Reshaping a minibinder for KefB

The target is the RCK N-terminal domain of the glutathione-regulated potassium-efflux system protein KefB from Salmonella schwarzengrund.

Target sequence: KPQVIVVGFGRFGQVIARLLMANKMRITVLERDIGAVNLMRKYGYKVYYGDATQVELLRSAGAEAAESIVITCNEPEDTMKLVALCQQHFPHLHILARARGRVEAHELLQAGVTQFSRET

Starting binder sequence: DEEKIKKENKKLFKELKKEFKKDGLVYLSPDSKIFDEKIYENPIERVEEFLKFLAKKQKKNFKKLFQ

Computed backbone of the complex, before any changes:
């Protein structure tokens, strides 16, 4: 059972995953690039192959029991979709999301405020 | 064991700083309603907040891991 789900295994995802493991956190990685998945498994990572914006993949990877999710998607649309999905289906998750600039960061913060207001 | 973790963390934070020259981080906590553009401007603080949360859940002393 993971404590942290890491979405994406590009350069940033790799560094954050190594940091988490160095601090003895249990992690599971979600990655859509099969070449990256094969490499990660060779290095001993627990990896699920697929589209992290699919709720059932997140559930299979352990999102119900996880404490947090780290989102390092390459596309802002995927990041926004995943944040909204987690807030809707796994509202207990602490979310750490990569932003590719001030505009994307603002949009992510706005999504958090909007979702929170509707739930309260 | 703690000394080894501190050395690895220090090394990994250096690598993390390199990744944030153009990018930032947003940390959304289910318990926090504070949304501030300064969150984007200090991504290392976001990682530290995140790790403090995780350490607390494991009942670990975060300060001993990061000095």
């Amino acid at each position: 059972k993971p404590q942290v789900i890491v979405v994406g295994f590009g350069r940033f995802g790799q560094v954050i995953a190594r940091l988490l493991m160095a601090n003895k956190m249990r992690i599971t990685v979600l990655e859509r690039d099969i070449g990256a998945v094969n490499l990660m498994r060779k290095y001993g990572y627990k990896v699920y192959y697929g589209d992290a914006t699919q709720v059932e993949l997140l559930r299979s990877a352990g999102a119900e029991a996880a404490e947090s999710i780290v989102i390092t998607c390459n596309e802002p649309e995927d990041t926004m979709k995943l944040v909204a999905l987690c807030q809707q289906h796994f509202p207990h998750l602490h979310i750490l999301a990569r932003a590719r600039g001030r505009v994307e960061a603002h949009e992510l913060l706005q999504a958090g405020v909007t979702q929170f207001s509707r739930e309260t | 064991d703690e000394e080894k973790i501190k050395k690895e963390n220090k090394k990994l934070f250096k690598e993390l700083k390199k990744e944030f020259k153009k990018d930032g981080l947003v940390y959304l906590s289910p318990d926090s309603k504070i949304f501030d553009e300064k969150i984007y401007e200090n991504p290392i603080e976001r990682v530290e907040e995140f790790l403090k949360f995780l350490a607390k859940k494991q009942k670990k002393n975060f300060k001993k891991l990061f000095q």

All the structures and binding outcomes here are computed predictions, and none has been measured.

Is the binder replacement E48K positive, negative or null for predicted affinity? Null, most likely. Position 48, in the binder's second helix, makes no lasting contact with the target with either charge. The starting sequence remains the working design.

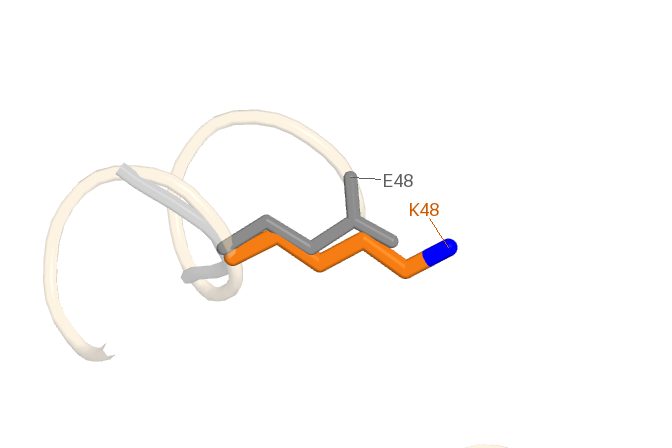
E48K, with the old side chain in gray and the new in orange; target residues, blue in close-ups, are too distant to appear here. The close-ups each come from a single predicted structure, whose polar contacts are dashed; the text follows the consensus of the predictions, so the two can differ.

Would F53N be a step backward for this binder? Yes, predicted binding worsens. F53, in the second helix, rests against target E67 and H94, whereas asparagine only grazes H94. A small polar side chain probably cannot cover the surface that the ring does, and F53 stays.

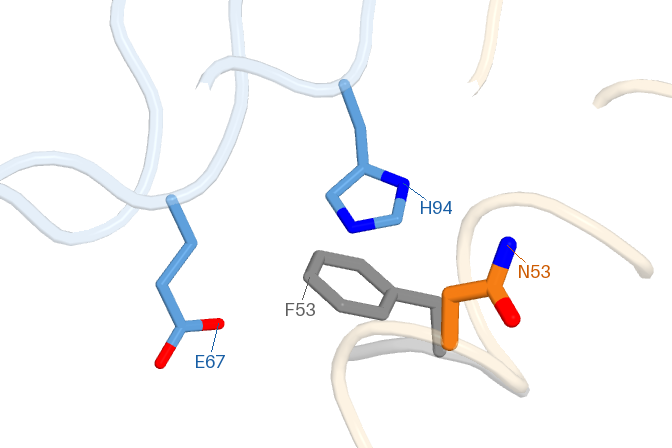
F53N beside target E67 and H94.

What's the likely effect of E8D with K33F? No real change is predicted. In the first helix, the shorter aspartate nearly loses touch with target A22, while loop residue 33 trades target F116 for V113. Neither replacement is kept.

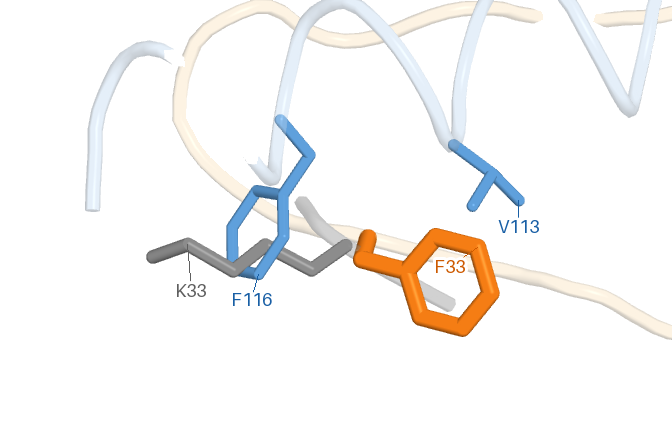
K33F with target V113 and F116.

In the model, does E41R tighten or loosen the complex? Neither; it fares about the same. This loop glutamate only brushes target R102. Arginine puts a like charge nearby, apparently at little cost, and is not adopted.

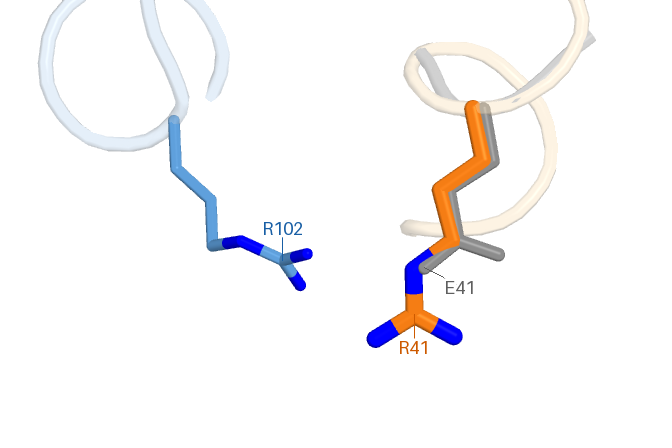
E41R near target R102.

Do L16M, F35R and Q58L together bring a gain in affinity? No, they reduce predicted affinity. Residue 16, in the first helix, exchanges target F12 for I16. Loop residue 35 leaves target L109, G112 and V113, while residue 58, in the second helix, keeps target M25 and adds Q3. Lost hydrophobic contact may be the cost, but no single replacement can be blamed, and all are dropped.

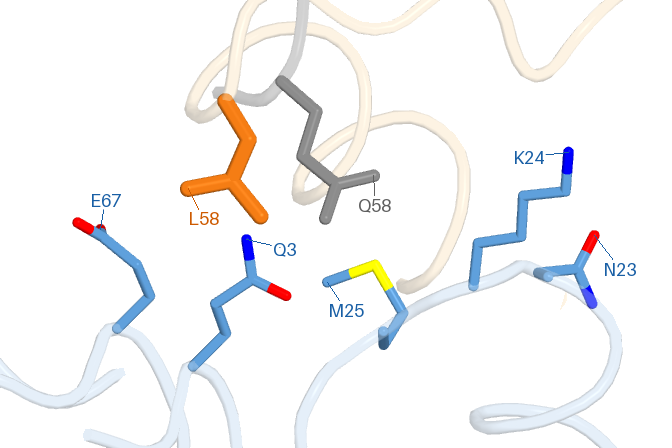
Q58L among target Q3, N23, K24, M25 and E67.

Does L25Y weaken or strengthen the association with the target? It does neither in the model. L25, on the binder's strand, sits against target F12, L96 and R98. Tyrosine lies by target A99, G101 and R102 instead, and binder V26 takes over F12 and L96. The backbone hydrogen bonds to target A99 and A97 each move along by one binder residue, suggesting that the strand slips to accommodate the ring. The working design keeps leucine.

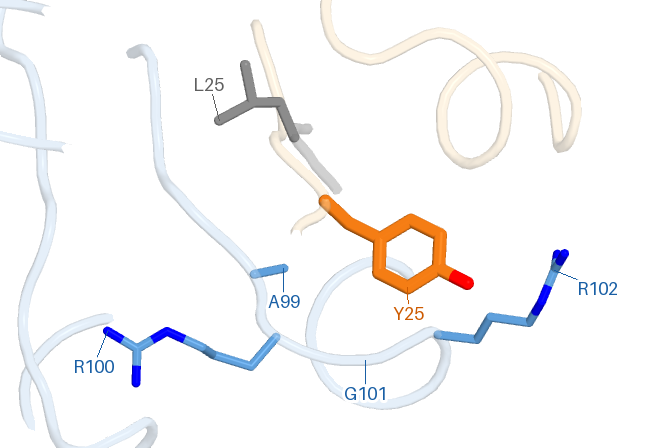
L25Y with target A99, R100, G101 and R102, the old binder laid onto the new pose.

How does F35K rate for predicted affinity: positive, negative or null? Null, most likely. Lysine gives up the loop's contacts with target L109, G112 and V113, so that hydrophobic patch seems dispensable here. This also makes F35R a less obvious culprit in the earlier combination. F35 stays.

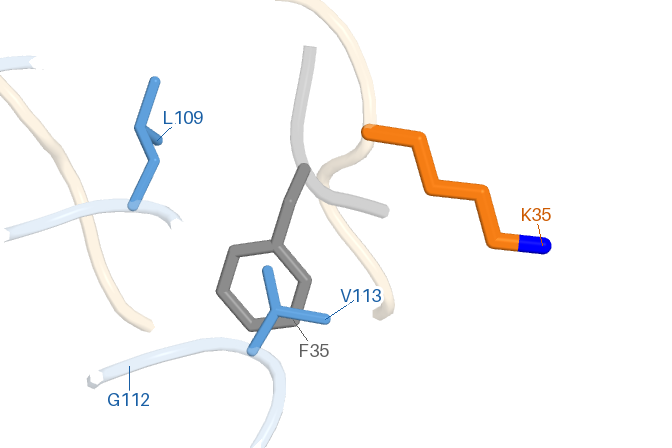
F35K with target L109, G112 and V113.

Would F35H set the binder back? No, the prediction is more like standing still. Histidine remains against target G112 and V113 and swaps L109 for F116. The position evidently tolerates quite different side chains, and the working design is unchanged.

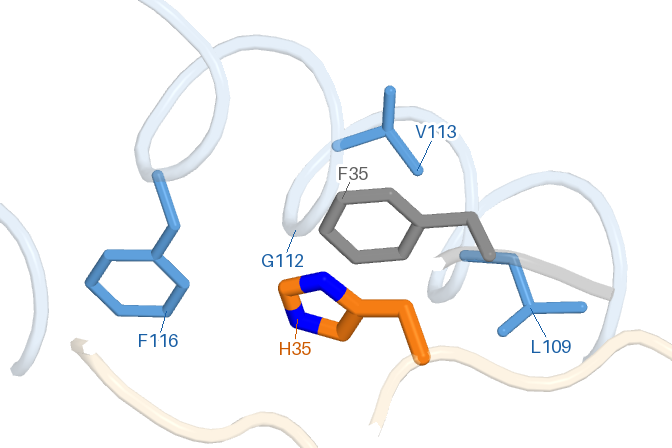
F35H with target L109, G112, V113 and F116.

What's the likely effect of combining L25I, D31E and A55V? A gain in predicted binding. Isoleucine keeps target F12 and L96 but lets go of R98, while binder F20 picks up target R11 and R98. Loop residue 31 and second-helix residue 55 still only skim target H94 and M25, respectively. Beta-branched isoleucine suits a strand, which may help, but the contacts do not single out a cause. All three replacements enter the working design.

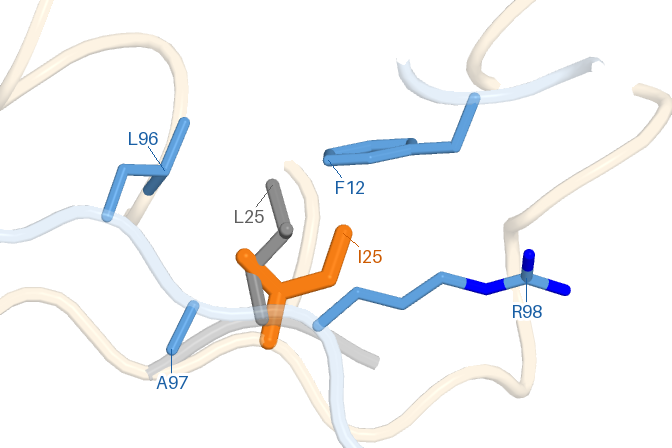
L25I with target F12, L96, A97 and R98.

Do I25V and F53I tighten or loosen the modelled complex? They loosen it greatly. Valine still meets target F12 and L96, but isoleucine at 53 loses target E67 and scarcely reaches H94. The resemblance to F53N points to the missing ring, though valine may contribute. Both are discarded.

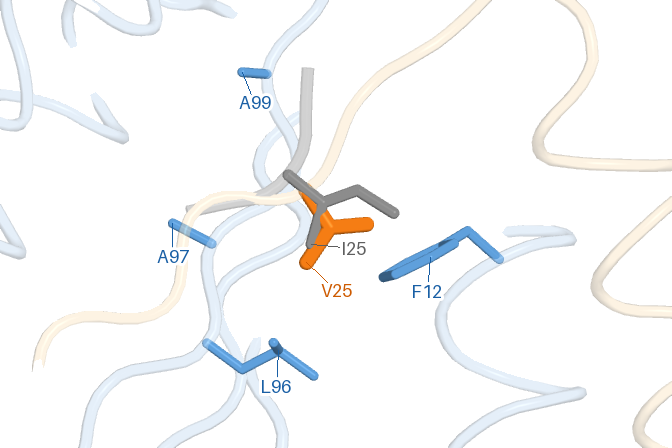
I25V with target F12, L96, A97 and A99.

Is G24K a gain-of-affinity replacement? Yes, predicted affinity improves. At the start of the binder's strand, glycine offers just a backbone hydrogen bond to target A99. Lysine preserves it and adds contact with target G101 and A105. Its long side chain probably supplies useful packing, and replacing glycine may also steady the strand. K24 joins the working design.

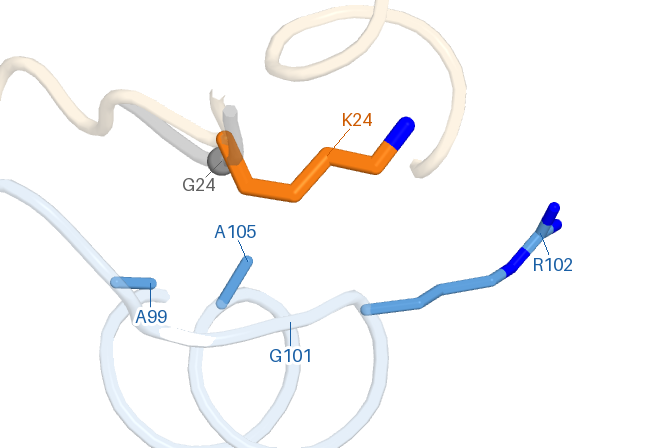
G24K with target A99, G101, R102 and A105.

Does the design with K24R, I25V and S29E weaken or strengthen the association? It weakens it in the model. Arginine retains the lysine's contacts but brings its positive charge close to target R102. Valine keeps target F12 and L96, and the loop glutamate at 29 settles against target H94. Repulsion or the smaller side chain at 25 could be responsible, and none of the three is kept.

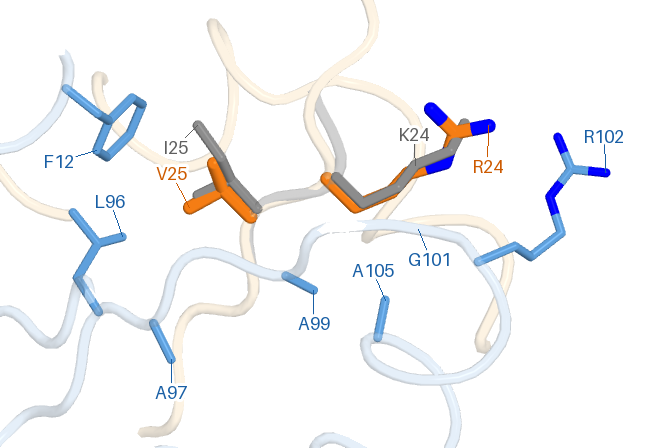
K24R and I25V with target residues including F12, L96, G101, R102 and A105.

Are K24L and V55A together positive, negative or null for predicted affinity? Strongly negative, most likely. Leucine keeps the bond to target A99 and the contacts with G101 and A105, even adding R102. Residue 55 hardly touches target M25 either way. The contacts do not explain so large a loss, and the binder retains K24 and V55.

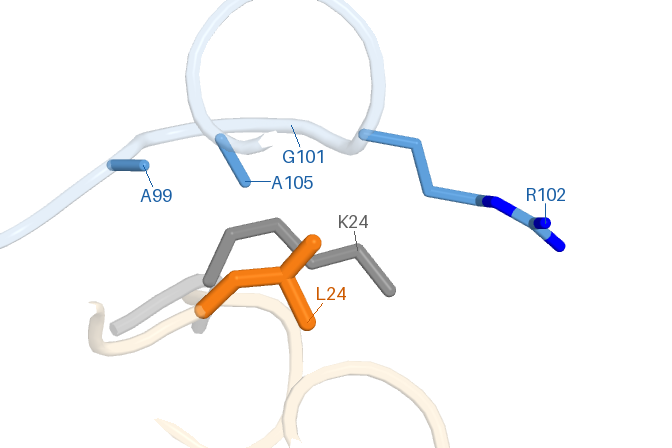
K24L with target A99, G101, R102 and A105.

Would E37P with L51M be a step backward? No, it is a predicted step forward. In the second helix, L51 touches target L19, while the longer, more flexible methionine also reaches L20 and N23. Proline at 37 gives up contact with target H106 but may stiffen its loop. Either could account for the gain, and both go into the working design.

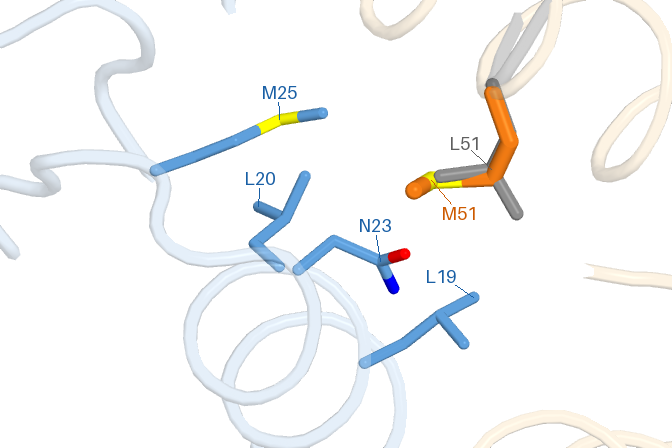
L51M with target L19, L20, N23 and M25.

What's the likely effect of F53V with F66Y? A large loss in predicted binding. Valine still touches target H94, though binder S29 no longer does, and tyrosine in the third helix loses the contact F66 makes with target N23. Removing the ring at 53 again accompanies a loss, but F66Y may share the blame. Neither is carried forward.

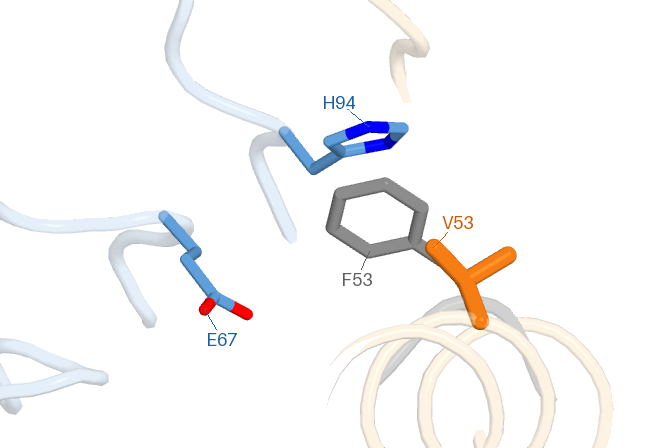
F53V beside target E67 and H94.

In the model, does D36K tighten or loosen the complex? It loosens it sharply. This loop aspartate only grazes target L109, and lysine finds no stable partner. Nearby contacts rearrange, with binder Y40 leaving target R102 and A105. The aspartate may therefore matter indirectly, by holding the loop in shape, and it stays.

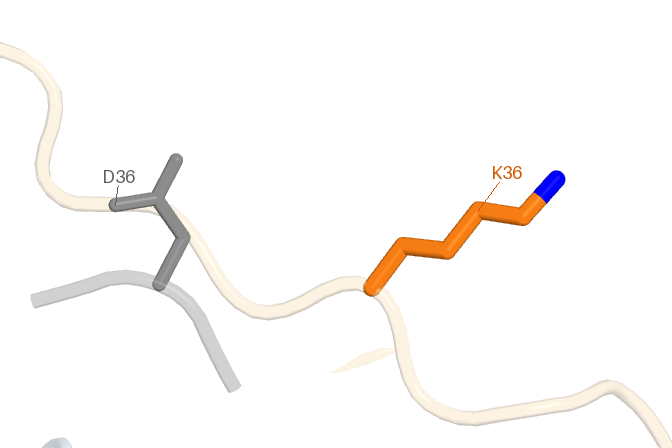
D36K, the old binder laid onto the new pose, with no target residue near enough to draw.

Is F53Y a gain-of-affinity replacement? No, predicted affinity is essentially unchanged. Tyrosine keeps a ring against target H94 and adds a hydrogen bond to target E67. Set beside the asparagine, isoleucine and valine designs, this suggests that the aromatic ring is what counts. The working design keeps F53.

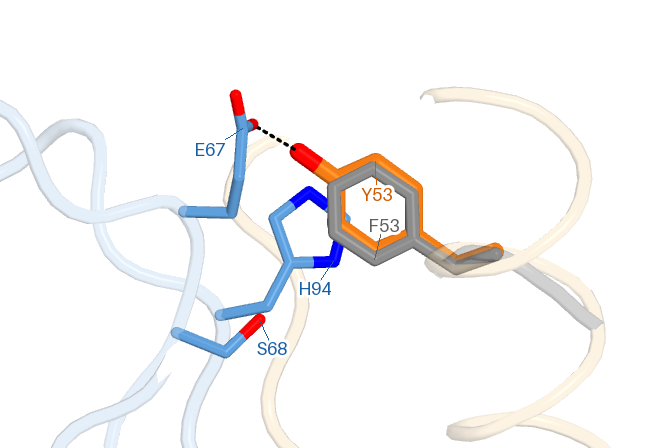
F53Y with target E67, S68 and H94.

Does L28I weaken or strengthen the association? Neither, by the prediction. This strand residue loses contact with target L109 and G112 but holds its backbone hydrogen bond to target I95, which may be its more important job. L28 stays.

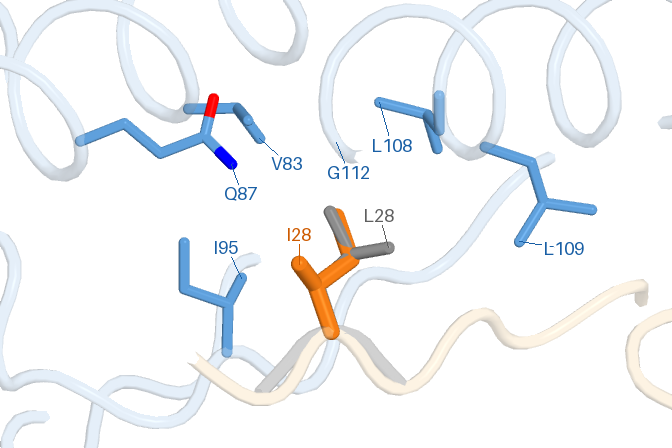
L28I with target residues including I95, L108, L109 and G112.

How do F20H, V26L and P30V together rate for predicted affinity? Strongly negative, most likely. Loop residue 20 loses target R11 and F12. Strand residue 26 loses its backbone bond to target A97 and its seat against A105, L108 and L109. Loop residue 30 leaves target H92, L93, H94 and F116 for I95. The binder shifts, and its K24 no longer bonds to target A99. Disrupted strand pairing is a plausible cause, though it cannot be pinned on one replacement, and all are rejected.

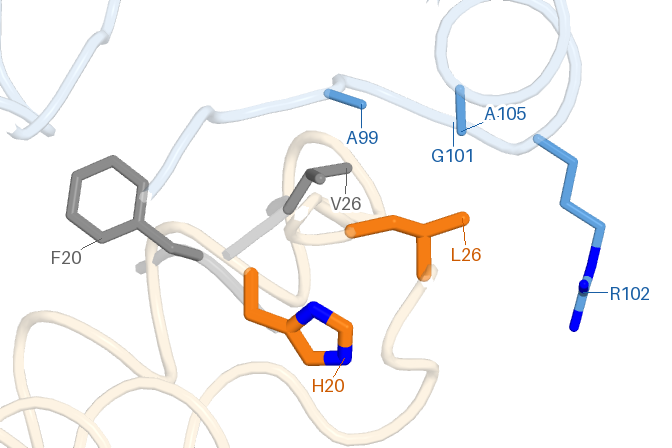
V26L and F20H with target A99, G101, R102 and A105, the old binder laid onto the new pose.

The best design overall carries G24K, L25I, D31E, E37P, L51M and A55V. It is predicted to bind far better than the start, with a confidently modelled interface.

Final binder sequence: DEEKIKKENKKLFKELKKEFKKDKIVYLSPESKIFDPKIYENPIERVEEFMKFLVKKQKKNFKKLFQ

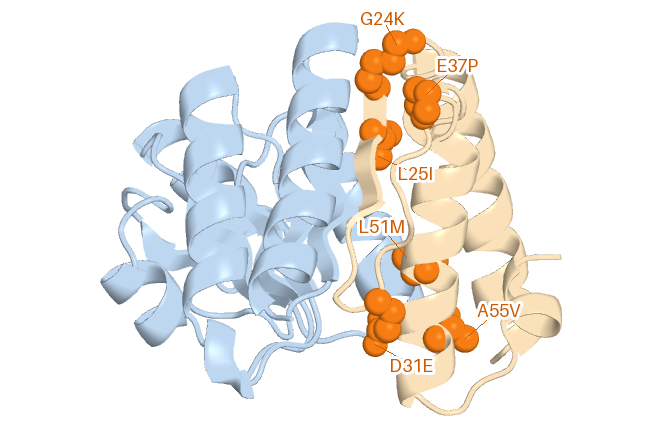
The final complex, with the target pale blue, the binder pale orange and the side chains that differ from the start as orange spheres.

For this target, the predictions favor a binder strand whose residues 24, 26 and 28 form backbone hydrogen bonds with target A99, A97 and I95. Lysine at 24 is the one replacement that helps when tried alone. The best design pairs it with isoleucine at 25 against target F12 and L96 and a compact valine at 26 against target A105, L108 and L109, with binder F20 and P30 flanking the strand.

Around that strand, the predictions favor an aromatic ring at binder position 53 against target H94, and hydrophobic helix residues such as L12, L16 and M51 along the target helix that runs through F12, V15 and L19. Acidic binder residues E15, E19 and D23 meet target R18, R11 and R98, although no design here tests those salt bridges.

The predictions argue against removing the ring at binder position 53, putting lysine at 36, or changing 20, 26 and 30 together. Arginine or leucine at 24 and valine at 25 also deserve caution, though they appear only in combinations. The single replacements tried at 28, 35, 41 and 48 make little difference.